# Fitting an antibody to a glutaredoxin domain

Our target is a glutaredoxin domain-containing protein from the Saprolegniaceae. The site we are looking at spans several helices and the loops and strands between them, mixing hydrophobic patches with polar and charged groups.

Here is the target: MATGLQFVKNAIAQHAVVVFSKTTCPYCVMAKEVLRSAGATFHVVELNRMGDEPTGDDVQNACFQLTGQRTVPNVFVSGTSIGGGSDTKALHRSGKLVPMLREAGALP

And here is our starting antibody Fv: VH: QVQLVQSGAEVKKPGASVKVSCKAFGYFSTRDRIHWVRQAPGQGLEWVGWIILKNGDTNYAQKFQGRVTMTRDTSISTAYMELSRLRSDDTAVYYCARSDAASFLFDIWGQGTMVTVSS VL: DIQMTQSPSSVSASVGDRVTIACRASESIDIELNWYQQRPGKAPQLLIYASSYLQSGVPSRFSGSGSGTDFTLTINSLQPEDFATYYCQQIDDLRATFGGGTKLEIK

Here is the predicted structure of the unmutated complex.
């Protein structure tokens, strides 16, 4: 949907880090915990708590259109998706996540 | 509907190589992975590695480093696993399976390909 | 890579029984543990992910628990279709390791 796409584009332009998430998803919780433990400031969009303009499904479909990833979590750093929860954890374990966050301005 | 269909059974001699194919039908995300998992007769499951169909990135289990090569042909949505310098203990059913980027869950499995290595 | 120790290797049980299967990881894996069911001659099927979450379509008689290094799969009130082999699987740094399996046989 054009409305869902506009929502996603605005969110990723306005915030250094955006997590598209569902409150009930364990890998979404894990991704947020990884970002928090790295010291990041991040914005969360809980798809299962969105209203109807746009709906969470519209936003999820827009994330898929932009990134090729349909599933949550979908983590964006500086407007680019870095993947899901397992991807985010792997980047942190390898020491690559913190430099990405610093370059994005997401660390205090 | 996502489905994985594998190539047929293979019989090989020690020292040879085998190449098993895994054709994907239906939708695949650009970040989905095709894993290879083998199971020797009467034994458990053993992860071999993965490839991303879209970009060809791979990750191999340490045990198979230097003997396994995973490739793909995106024009026919097919992943391949090649195992070289075969020995009798490589006899197994080789499965392919999909995982999505978010969760690393093996939610779709191929039917398996029996590879027999015998003199 | 992380080692997974699964026990028991086999168990005999009757329809209606409660069965518990254990997995232990060689180091903490938080909740990154999945359970698979494999029927003879068939590919494995995902039952449980993230230690305790049931895959869609899996009956509620299946449950998982644990975090860190110690995990369990419990099947309440066994049904004839539950006689199969069960595998745990951990994920570490985008790699995977399976447990040795537990064969559940009818008594």
């Amino acid at each position: 949907m054009a409305t869902g796409l506009q929502f996603v584009k605005n969110a990723i332009a306005q915030h250094a880090v955006v997590v598209f998430s569902k409150t009930t998803c364990p890998y979404c919780v894990m991704a947020k915990e990884v970002l928090r433990s790295a010291g990041a400031t991040f914005h969360v969009v809980e798809l299962n708590r969105m209203g109807d303009e746009p709906t969470g499904d519209d936003v999820q479909n827009a994330c898929f259109q932009l990134t090729g990833q349909r599933t949550v979590p979908n983590v964006f750093v500086s407007g680019t998706s870095i993947g899901g929860g397992s991807d985010t954890k792997a980047l942190h374990r390898s020491g690559k996540l913190v430099p990405m966050l610093r370059e994005a301005g997401a660390l205090p | 509907q996502v489905q994985l269909v594998q190539s047929g059974a293979e019989v090989k001699k020690p020292g040879a190589s085998v190449k098993v194919s895994c054709k994907a039908f239906g939708y695949f995300s650009t970040r989905d992975r095709i894993h290879w998992v083998r199971q020797a007769p009467g034994q458990g499951l053993e992860w071999v590695g993965w490839i991303i169909l879209k970009n060809g990135d791979t990750n191999y289990a340490q045990k198979f480093q230097g003997r396994v090569t995973m490739t793909r042909d995106t024009s026919i949505s097919t992943a391949y696993m090649e195992l070289s310098r075969l020995r009798s203990d490589d006899t197994a059913v080789y499965y392919c399976a999909r995982s999505d980027a978010a969760s690393f869950l093996f939610d779709i499995w191929g039917q398996g390909t029996m590879v027999t290595v015998s003199s | 890579d992380i080692q997974m120790t699964q026990s028991p290797s086999s168990v005999s049980a009757s329809v209606g029984d409660r069965v518990t299967i254990a997995c232990r990881a060689s180091e903490s894996i938080d909740i990154e543990l999945n359970w698979y069911q494999q029927r003879p001659g068939k590919a494995p099927q995902l039952l449980i992910y993230a230690s305790s979450y049931l895959q869609s379509g899996v009956p509620s008689r299946f449950s998982g628990s644990g975090s860190g290094t110690d995990f369990t799969l419990t099947i309440n009130s066994l049904q004839p279709e539950d006689f199969a082999t069960y595998y745990c699987q951990q994920i570490d740094d985008l790699r995977a390791t399976f447990g040795g399996g537990t064969k559940l046989e009818i008594k």

We call the heavy chain HC and the light chain LC, and number each sequentially. Every structure and binding outcome here is computed, and none is measured in an assay.

At the start, the HC meets the target around Phe64, Gln69, Thr71 and Ser81, while the LC covers target Pro26, Lys89 and Arg93. Both chains touch target Tyr27. Each round mutates the best design so far, the working design, and is judged against it.

## Round 1

If we mutate LC Tyr49 to Thr and LC Asp93 to Pro, binding is predicted to be badly compromised. The tyrosine, a framework residue, rests on target Pro26, while the CDR-L3 aspartate grazes target Ala90 and Arg93. The variant cannot be placed reliably. Threonine may be too short, or proline may distort the loop, but we cannot separate the two.

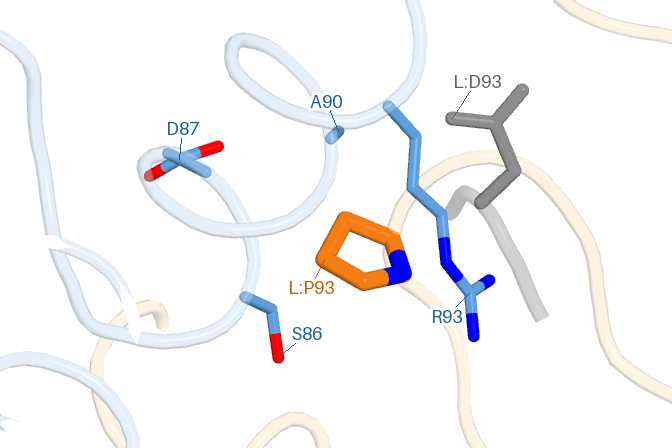
LC Asp93 to Pro is overlaid on the earlier pose, with the old side chain gray, the new one orange, and target Ser86, Asp87, Ala90 and Arg93 blue. Each close-up shows one of several predicted models, with close polar atoms joined by dashes; the text follows the consensus of the predictions, so the two can differ.

## Round 2

Here is the call for HC Tyr27 to Val with LC Ala50 to Ile: predicted binding is sharply down. The CDR-H1 tyrosine lies against target Phe64, and the CDR-L2 alanine against target Pro26 and Tyr27. No convincing complex emerges afterward. Lost aromatic packing and crowding by isoleucine are both plausible causes.

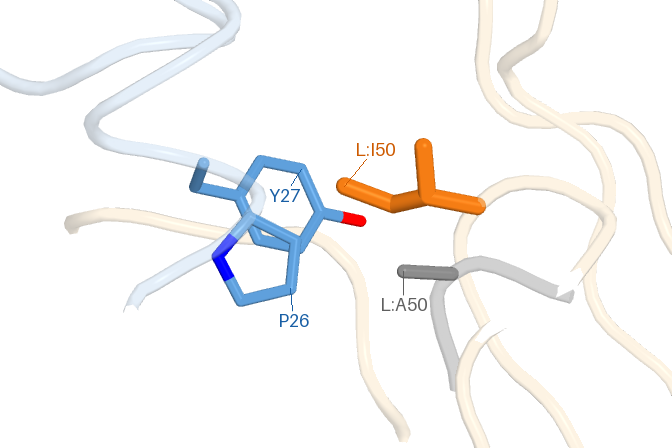
LC Ala50 to Ile appears beside target Pro26 and Tyr27.

## Round 3

For LC Asn34 to Trp with LC Asp93 to Ser, modelled affinity is far lower than the working design's. The CDR-L1 asparagine only brushes target Tyr27, as the aspartate does target Ala90 and Arg93. The variant's position is uncertain, and such light contacts explain little, though tryptophan may need more room than it has.

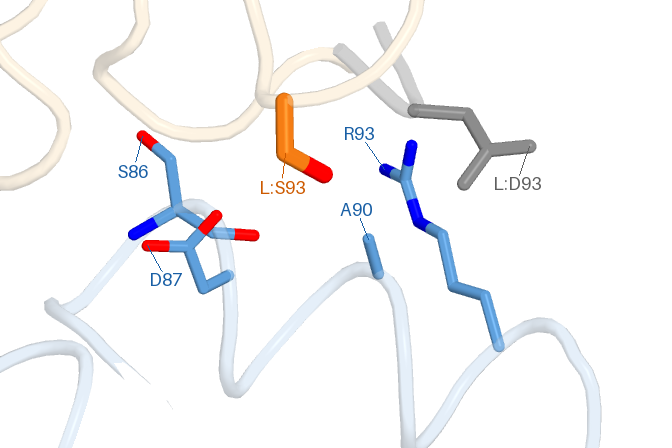
LC Asp93 to Ser is overlaid on the earlier pose near target Ser86, Asp87, Ala90 and Arg93.

## Round 4

If we change HC Tyr27 to Trp and HC Thr30 to His, we expect binding to be largely untouched. Tryptophan keeps the contact with target Phe64, as one aromatic replacing another often can. Histidine leans on target Gly68, where threonine makes a hydrogen bond between backbones. We carry neither forward.

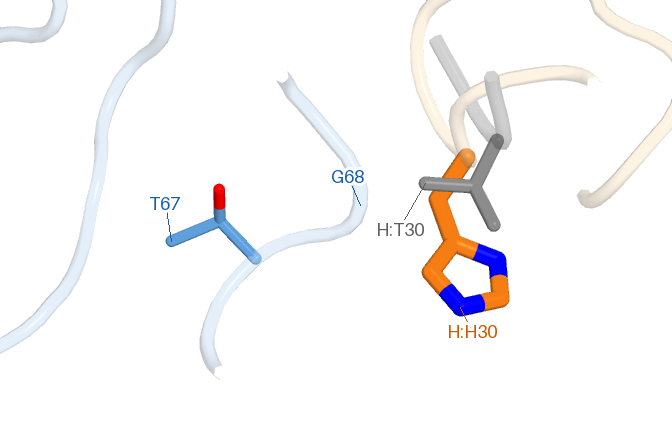
HC Thr30 to His is shown with target Thr67 and Gly68.

## Round 5

The call for HC Ser103 to Leu is that predicted binding falls steeply. This CDR-H3 serine sits against target Tyr27, and with leucine we get no dependable pose. Perhaps a branched, wholly nonpolar side chain fits poorly beside that ring.

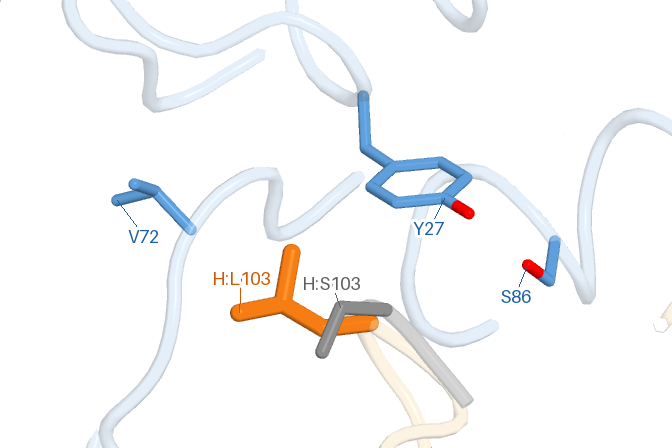
HC Ser103 to Leu appears among target Tyr27, Val72 and Ser86.

## Round 6

With LC Ser51 to Ala, computed affinity is similar to the working design's. Neither residue holds a lasting target contact from this CDR-L2 position, so the hydroxyl seems dispensable. Elsewhere, HC Arg31 picks up packing against target Ile82, to no evident benefit. The serine stays.

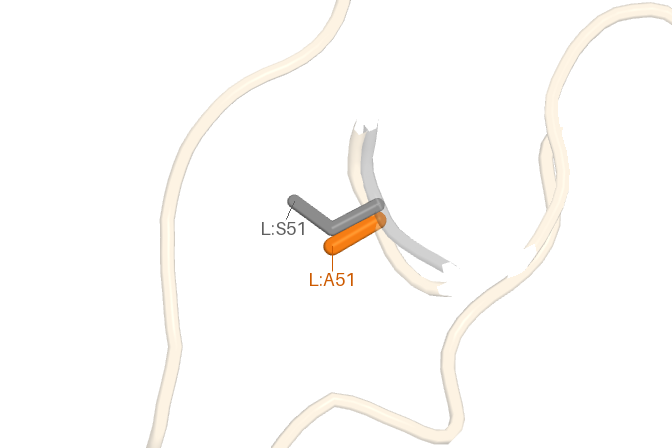
LC Ser51 to Ala is shown with no target residue near enough to draw.

## Round 7

If we mutate HC Ala102 to Lys and LC Tyr53 to Ile, binding is expected to suffer greatly. The CDR-H3 alanine nestles against target Thr71 and Val72, and the CDR-L2 tyrosine covers target Pro26. The variant finds no clear seat. A long, charged lysine may not fit, and isoleucine lacks the flat face that suits proline; either could be responsible.

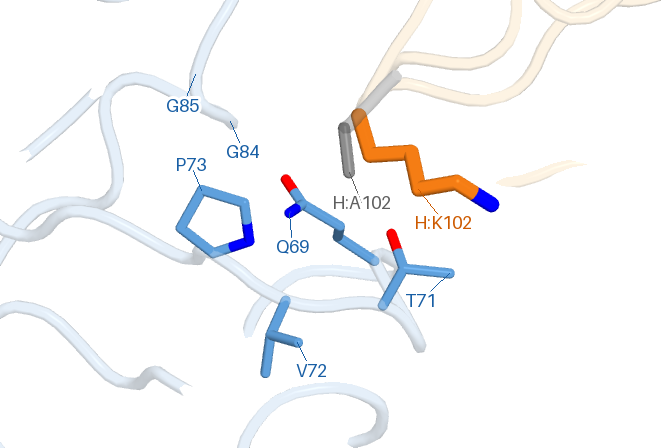
HC Ala102 to Lys is drawn with target Gln69, Thr71, Val72 and Pro73.

## Round 8

Here is the call for HC Thr30 to Asp: predicted binding is flat. Aspartate preserves the backbone hydrogen bond to target Gly68 and adds some packing there. A bond between main chains needs no particular side chain, which may explain the tolerance. We keep threonine.

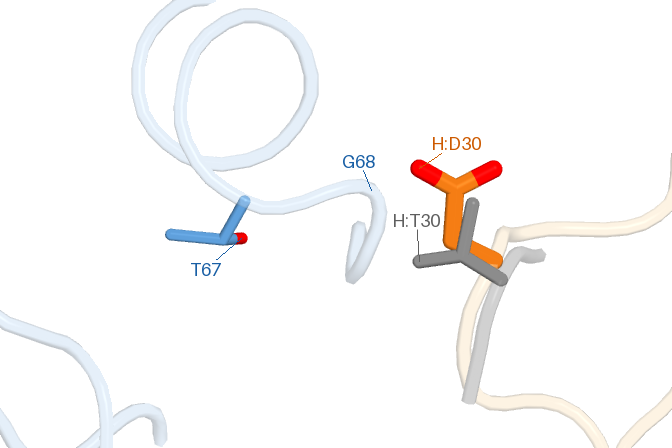
HC Thr30 to Asp sits beside target Thr67 and Gly68.

## Round 9

For LC Ile31 to Leu, modelled affinity is lower than the working design's. The isoleucine just skims target Pro26, and the leucine variant has no trustworthy placement. That faint contact hardly explains the loss; possibly isoleucine's branching near the backbone helps shape CDR-L1.

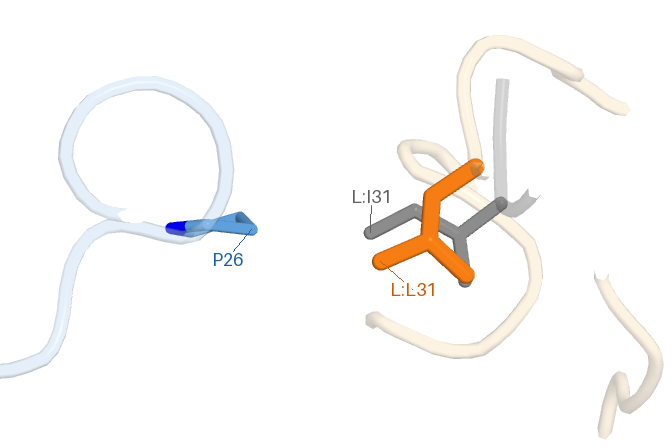
LC Ile31 to Leu is shown near target Pro26.

## Round 10

If we change HC Thr30 to Ser and LC Tyr49 to Glu, binding is predicted to be severely weakened. The original residues meet target Gly68 and Pro26 respectively, and the new contacts cannot be read with confidence. Since HC position 30 tolerates other residues, suspicion falls on putting a charge against the nonpolar proline, though this pair cannot prove it.

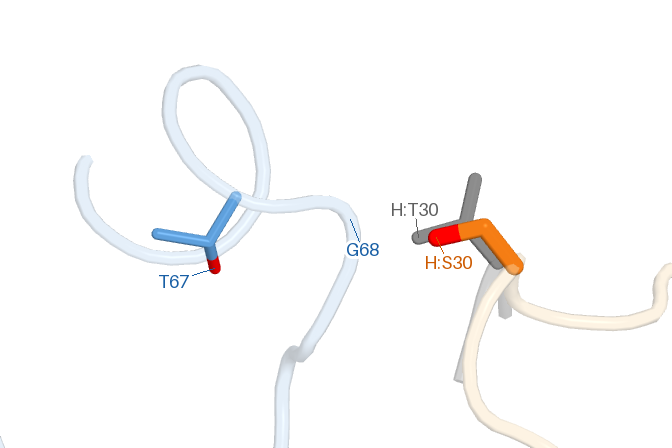
HC Thr30 to Ser appears with target Thr67 and Gly68.

## Round 11

The call for LC Leu94 to Arg is a large drop in predicted binding. This CDR-L3 leucine fits against target Ser86 and Ala90, while arginine leaves the pose unresolved. Its length and positive charge may be unwelcome on a target helix that already bears Lys89 and Arg93.

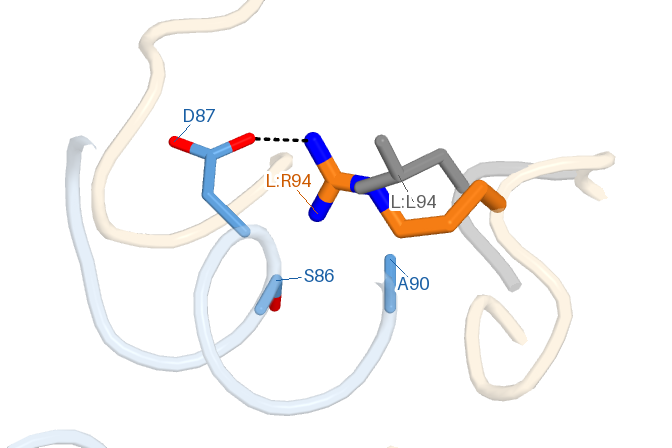
LC Leu94 to Arg is drawn beside target Ser86, Asp87 and Ala90.

## Round 12

With HC Arg31 to Gln, computed affinity is far below the working design's. This CDR-H1 arginine hydrogen-bonds to target Gln69 and to both side chain and backbone of target Ser81, which it also lies against. With glutamine, no reliable complex is modelled. The shorter, neutral side chain probably cannot span that network.

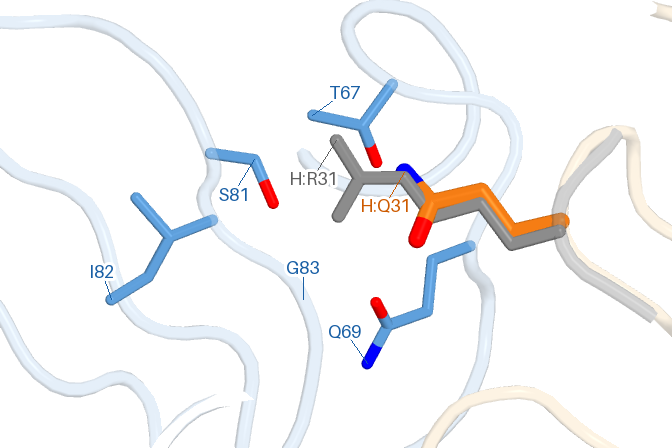
HC Arg31 to Gln is shown among target Thr67, Gln69, Ser81, Ile82 and Gly83.

## Round 13

If we mutate HC Ser29 to Leu, binding is predicted to improve. Serine hydrogen-bonds to the backbone of target Gly68, whereas leucine makes no persistent target contact. So look at the other residues: HC Thr30 trades its backbone bond with target Gly68 for packing against target Phe64, and HC Asp100 gains a hydrogen bond to target Thr71. The benefit seems indirect, perhaps a resettling of CDR-H1. Leucine joins the working design.

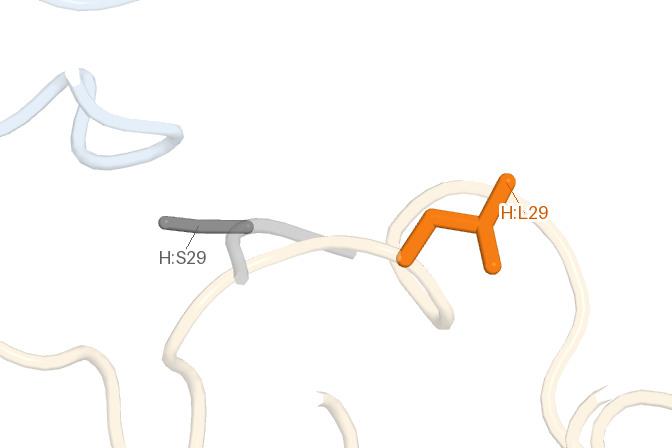
HC Ser29 to Leu is shown with the old binder overlaid on the new pose and no target residue close enough to draw.

## Round 14

Here is the call for HC Phe28 to Thr: predicted binding is about level. Phenylalanine has no stable contact with the target, and threonine only grazes target Phe64. This CDR-H1 side chain apparently contributes little to the interface, and we leave it as it is.

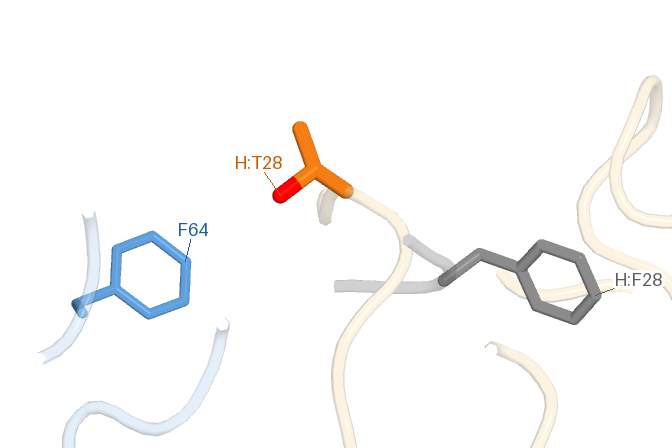
HC Phe28 to Thr appears near target Phe64, with the old binder overlaid on the new pose.

## Round 15

For LC Asp92 to Gln, modelled affinity is far higher than the working design's. The CDR-L3 aspartate forms a salt bridge with target Arg93. Glutamine instead hydrogen-bonds to target Lys89 and lies along both basic side chains. Meanwhile, target Arg93 gains a salt bridge from LC Glu27 and packing from LC Asp93. A longer, neutral amide may fit better here while another acid takes over the charge pairing. We carry it forward.

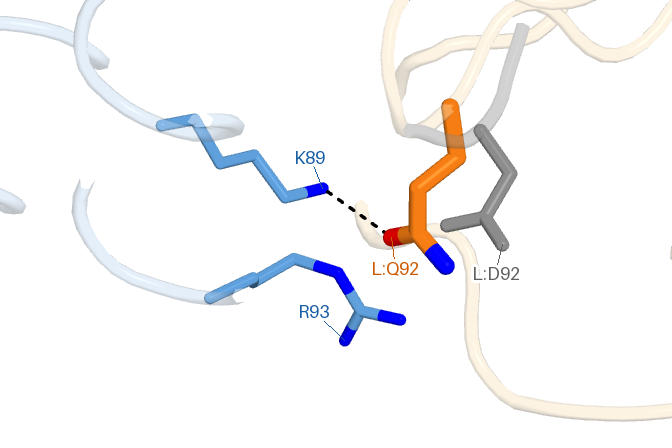
LC Asp92 to Gln is drawn with target Lys89 and Arg93.

## Round 16

If we change HC Ser103 to Lys and HC Phe104 to Gln, we expect stronger binding. Lysine retains the packing against target Tyr27 and adds a hydrogen bond to it through its own backbone. Glutamine settles onto target Ser86, which phenylalanine scarcely reaches. HC Ala102 now also meets target Pro73, and LC Glu32 meets target Tyr27, while LC Leu94 lets go of target Ala90.

Recall leucine at HC position 103: size alone seems an unlikely explanation for that result. Lysine's unbranched chain may fit more easily, or the neighbouring glutamine may make room. We keep both mutations without crediting either alone.

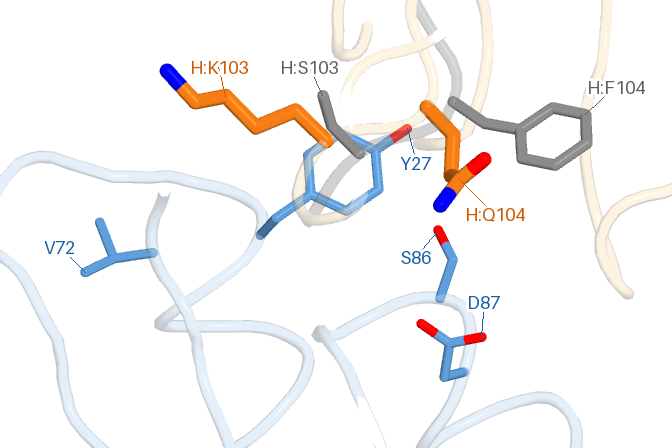
HC Ser103 to Lys and HC Phe104 to Gln appear with target Tyr27, Val72, Ser86 and Asp87.

## Round 17

The call for HC Asp100 to Thr with LC Tyr53 to Asn is that predicted binding is far down. The CDR-H3 aspartate packs and hydrogen-bonds with target Thr71, which its replacement hardly reaches. Asparagine still contacts target Pro26, but without an aromatic ring. Either change could be costly, and a salt bridge gained between LC Asp30 and target Lys89 does not compensate. We keep neither.

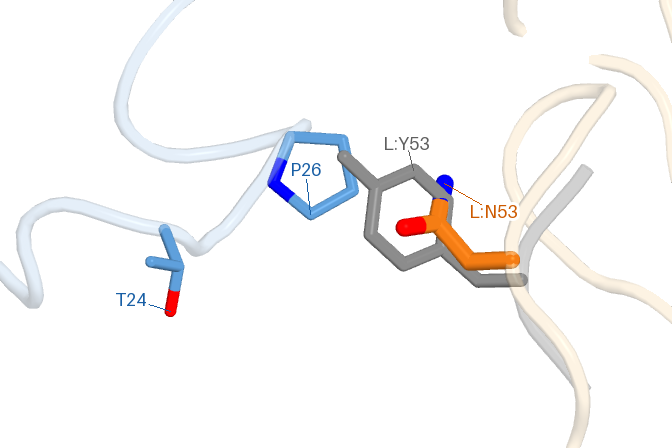
LC Tyr53 to Asn is shown beside target Thr24 and Pro26.

## What this target wants

Our best design carries HC Ser29 to Leu, HC Ser103 to Lys, HC Phe104 to Gln and LC Asp92 to Gln. It is predicted to bind far better than the start, with a confidently modelled interface.

Here is its sequence: VH: QVQLVQSGAEVKKPGASVKVSCKAFGYFLTRDRIHWVRQAPGQGLEWVGWIILKNGDTNYAQKFQGRVTMTRDTSISTAYMELSRLRSDDTAVYYCARSDAAKQLFDIWGQGTMVTVSS VL: DIQMTQSPSSVSASVGDRVTIACRASESIDIELNWYQQRPGKAPQLLIYASSYLQSGVPSRFSGSGSGTDFTLTINSLQPEDFATYYCQQIQDLRATFGGGTKLEIK

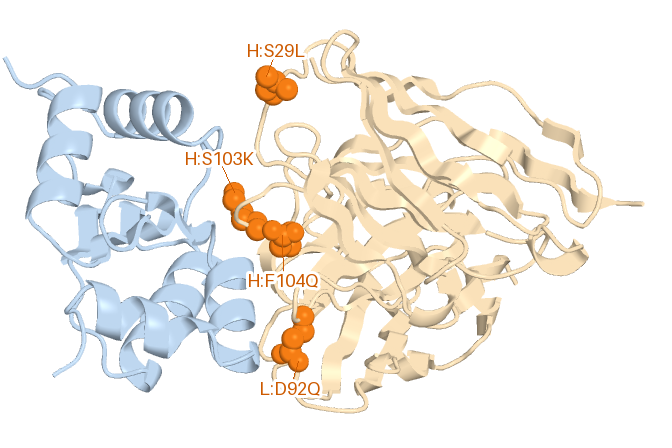
The whole final complex shows the target in pale blue and the binder in pale orange, with side chains that differ from the start as orange spheres.

So what should you take away? On the HC, the predictions favor arginine at 31, reaching target Gln69 and Ser81, and a CDR-H3 with aspartate at 100 for target Thr71 and a small residue at 102 against target Val72 and Pro73. They favor lysine and glutamine together at 103 and 104, and leucine at 29 in a supporting role. HC Arg33 pairs with target Asp87, though no round tests it.

On the LC, they favor surrounding target Pro26 with tyrosines at 49 and 53, alanine at 50 and isoleucine at 31. Facing target Lys89 and Arg93, they prefer neutral glutamine at LC 92, with LC Glu27, Glu32 and Asp93 supplying the salt bridges.

Finally, the predictions argue against glutamine at HC 31, leucine alone at HC 103, leucine at LC 31 and arginine at LC 94. More tentatively, because the evidence comes from paired mutations, they discourage adding bulk at HC 102, LC 34 or LC 50, or removing the aromatic rings around target Pro26.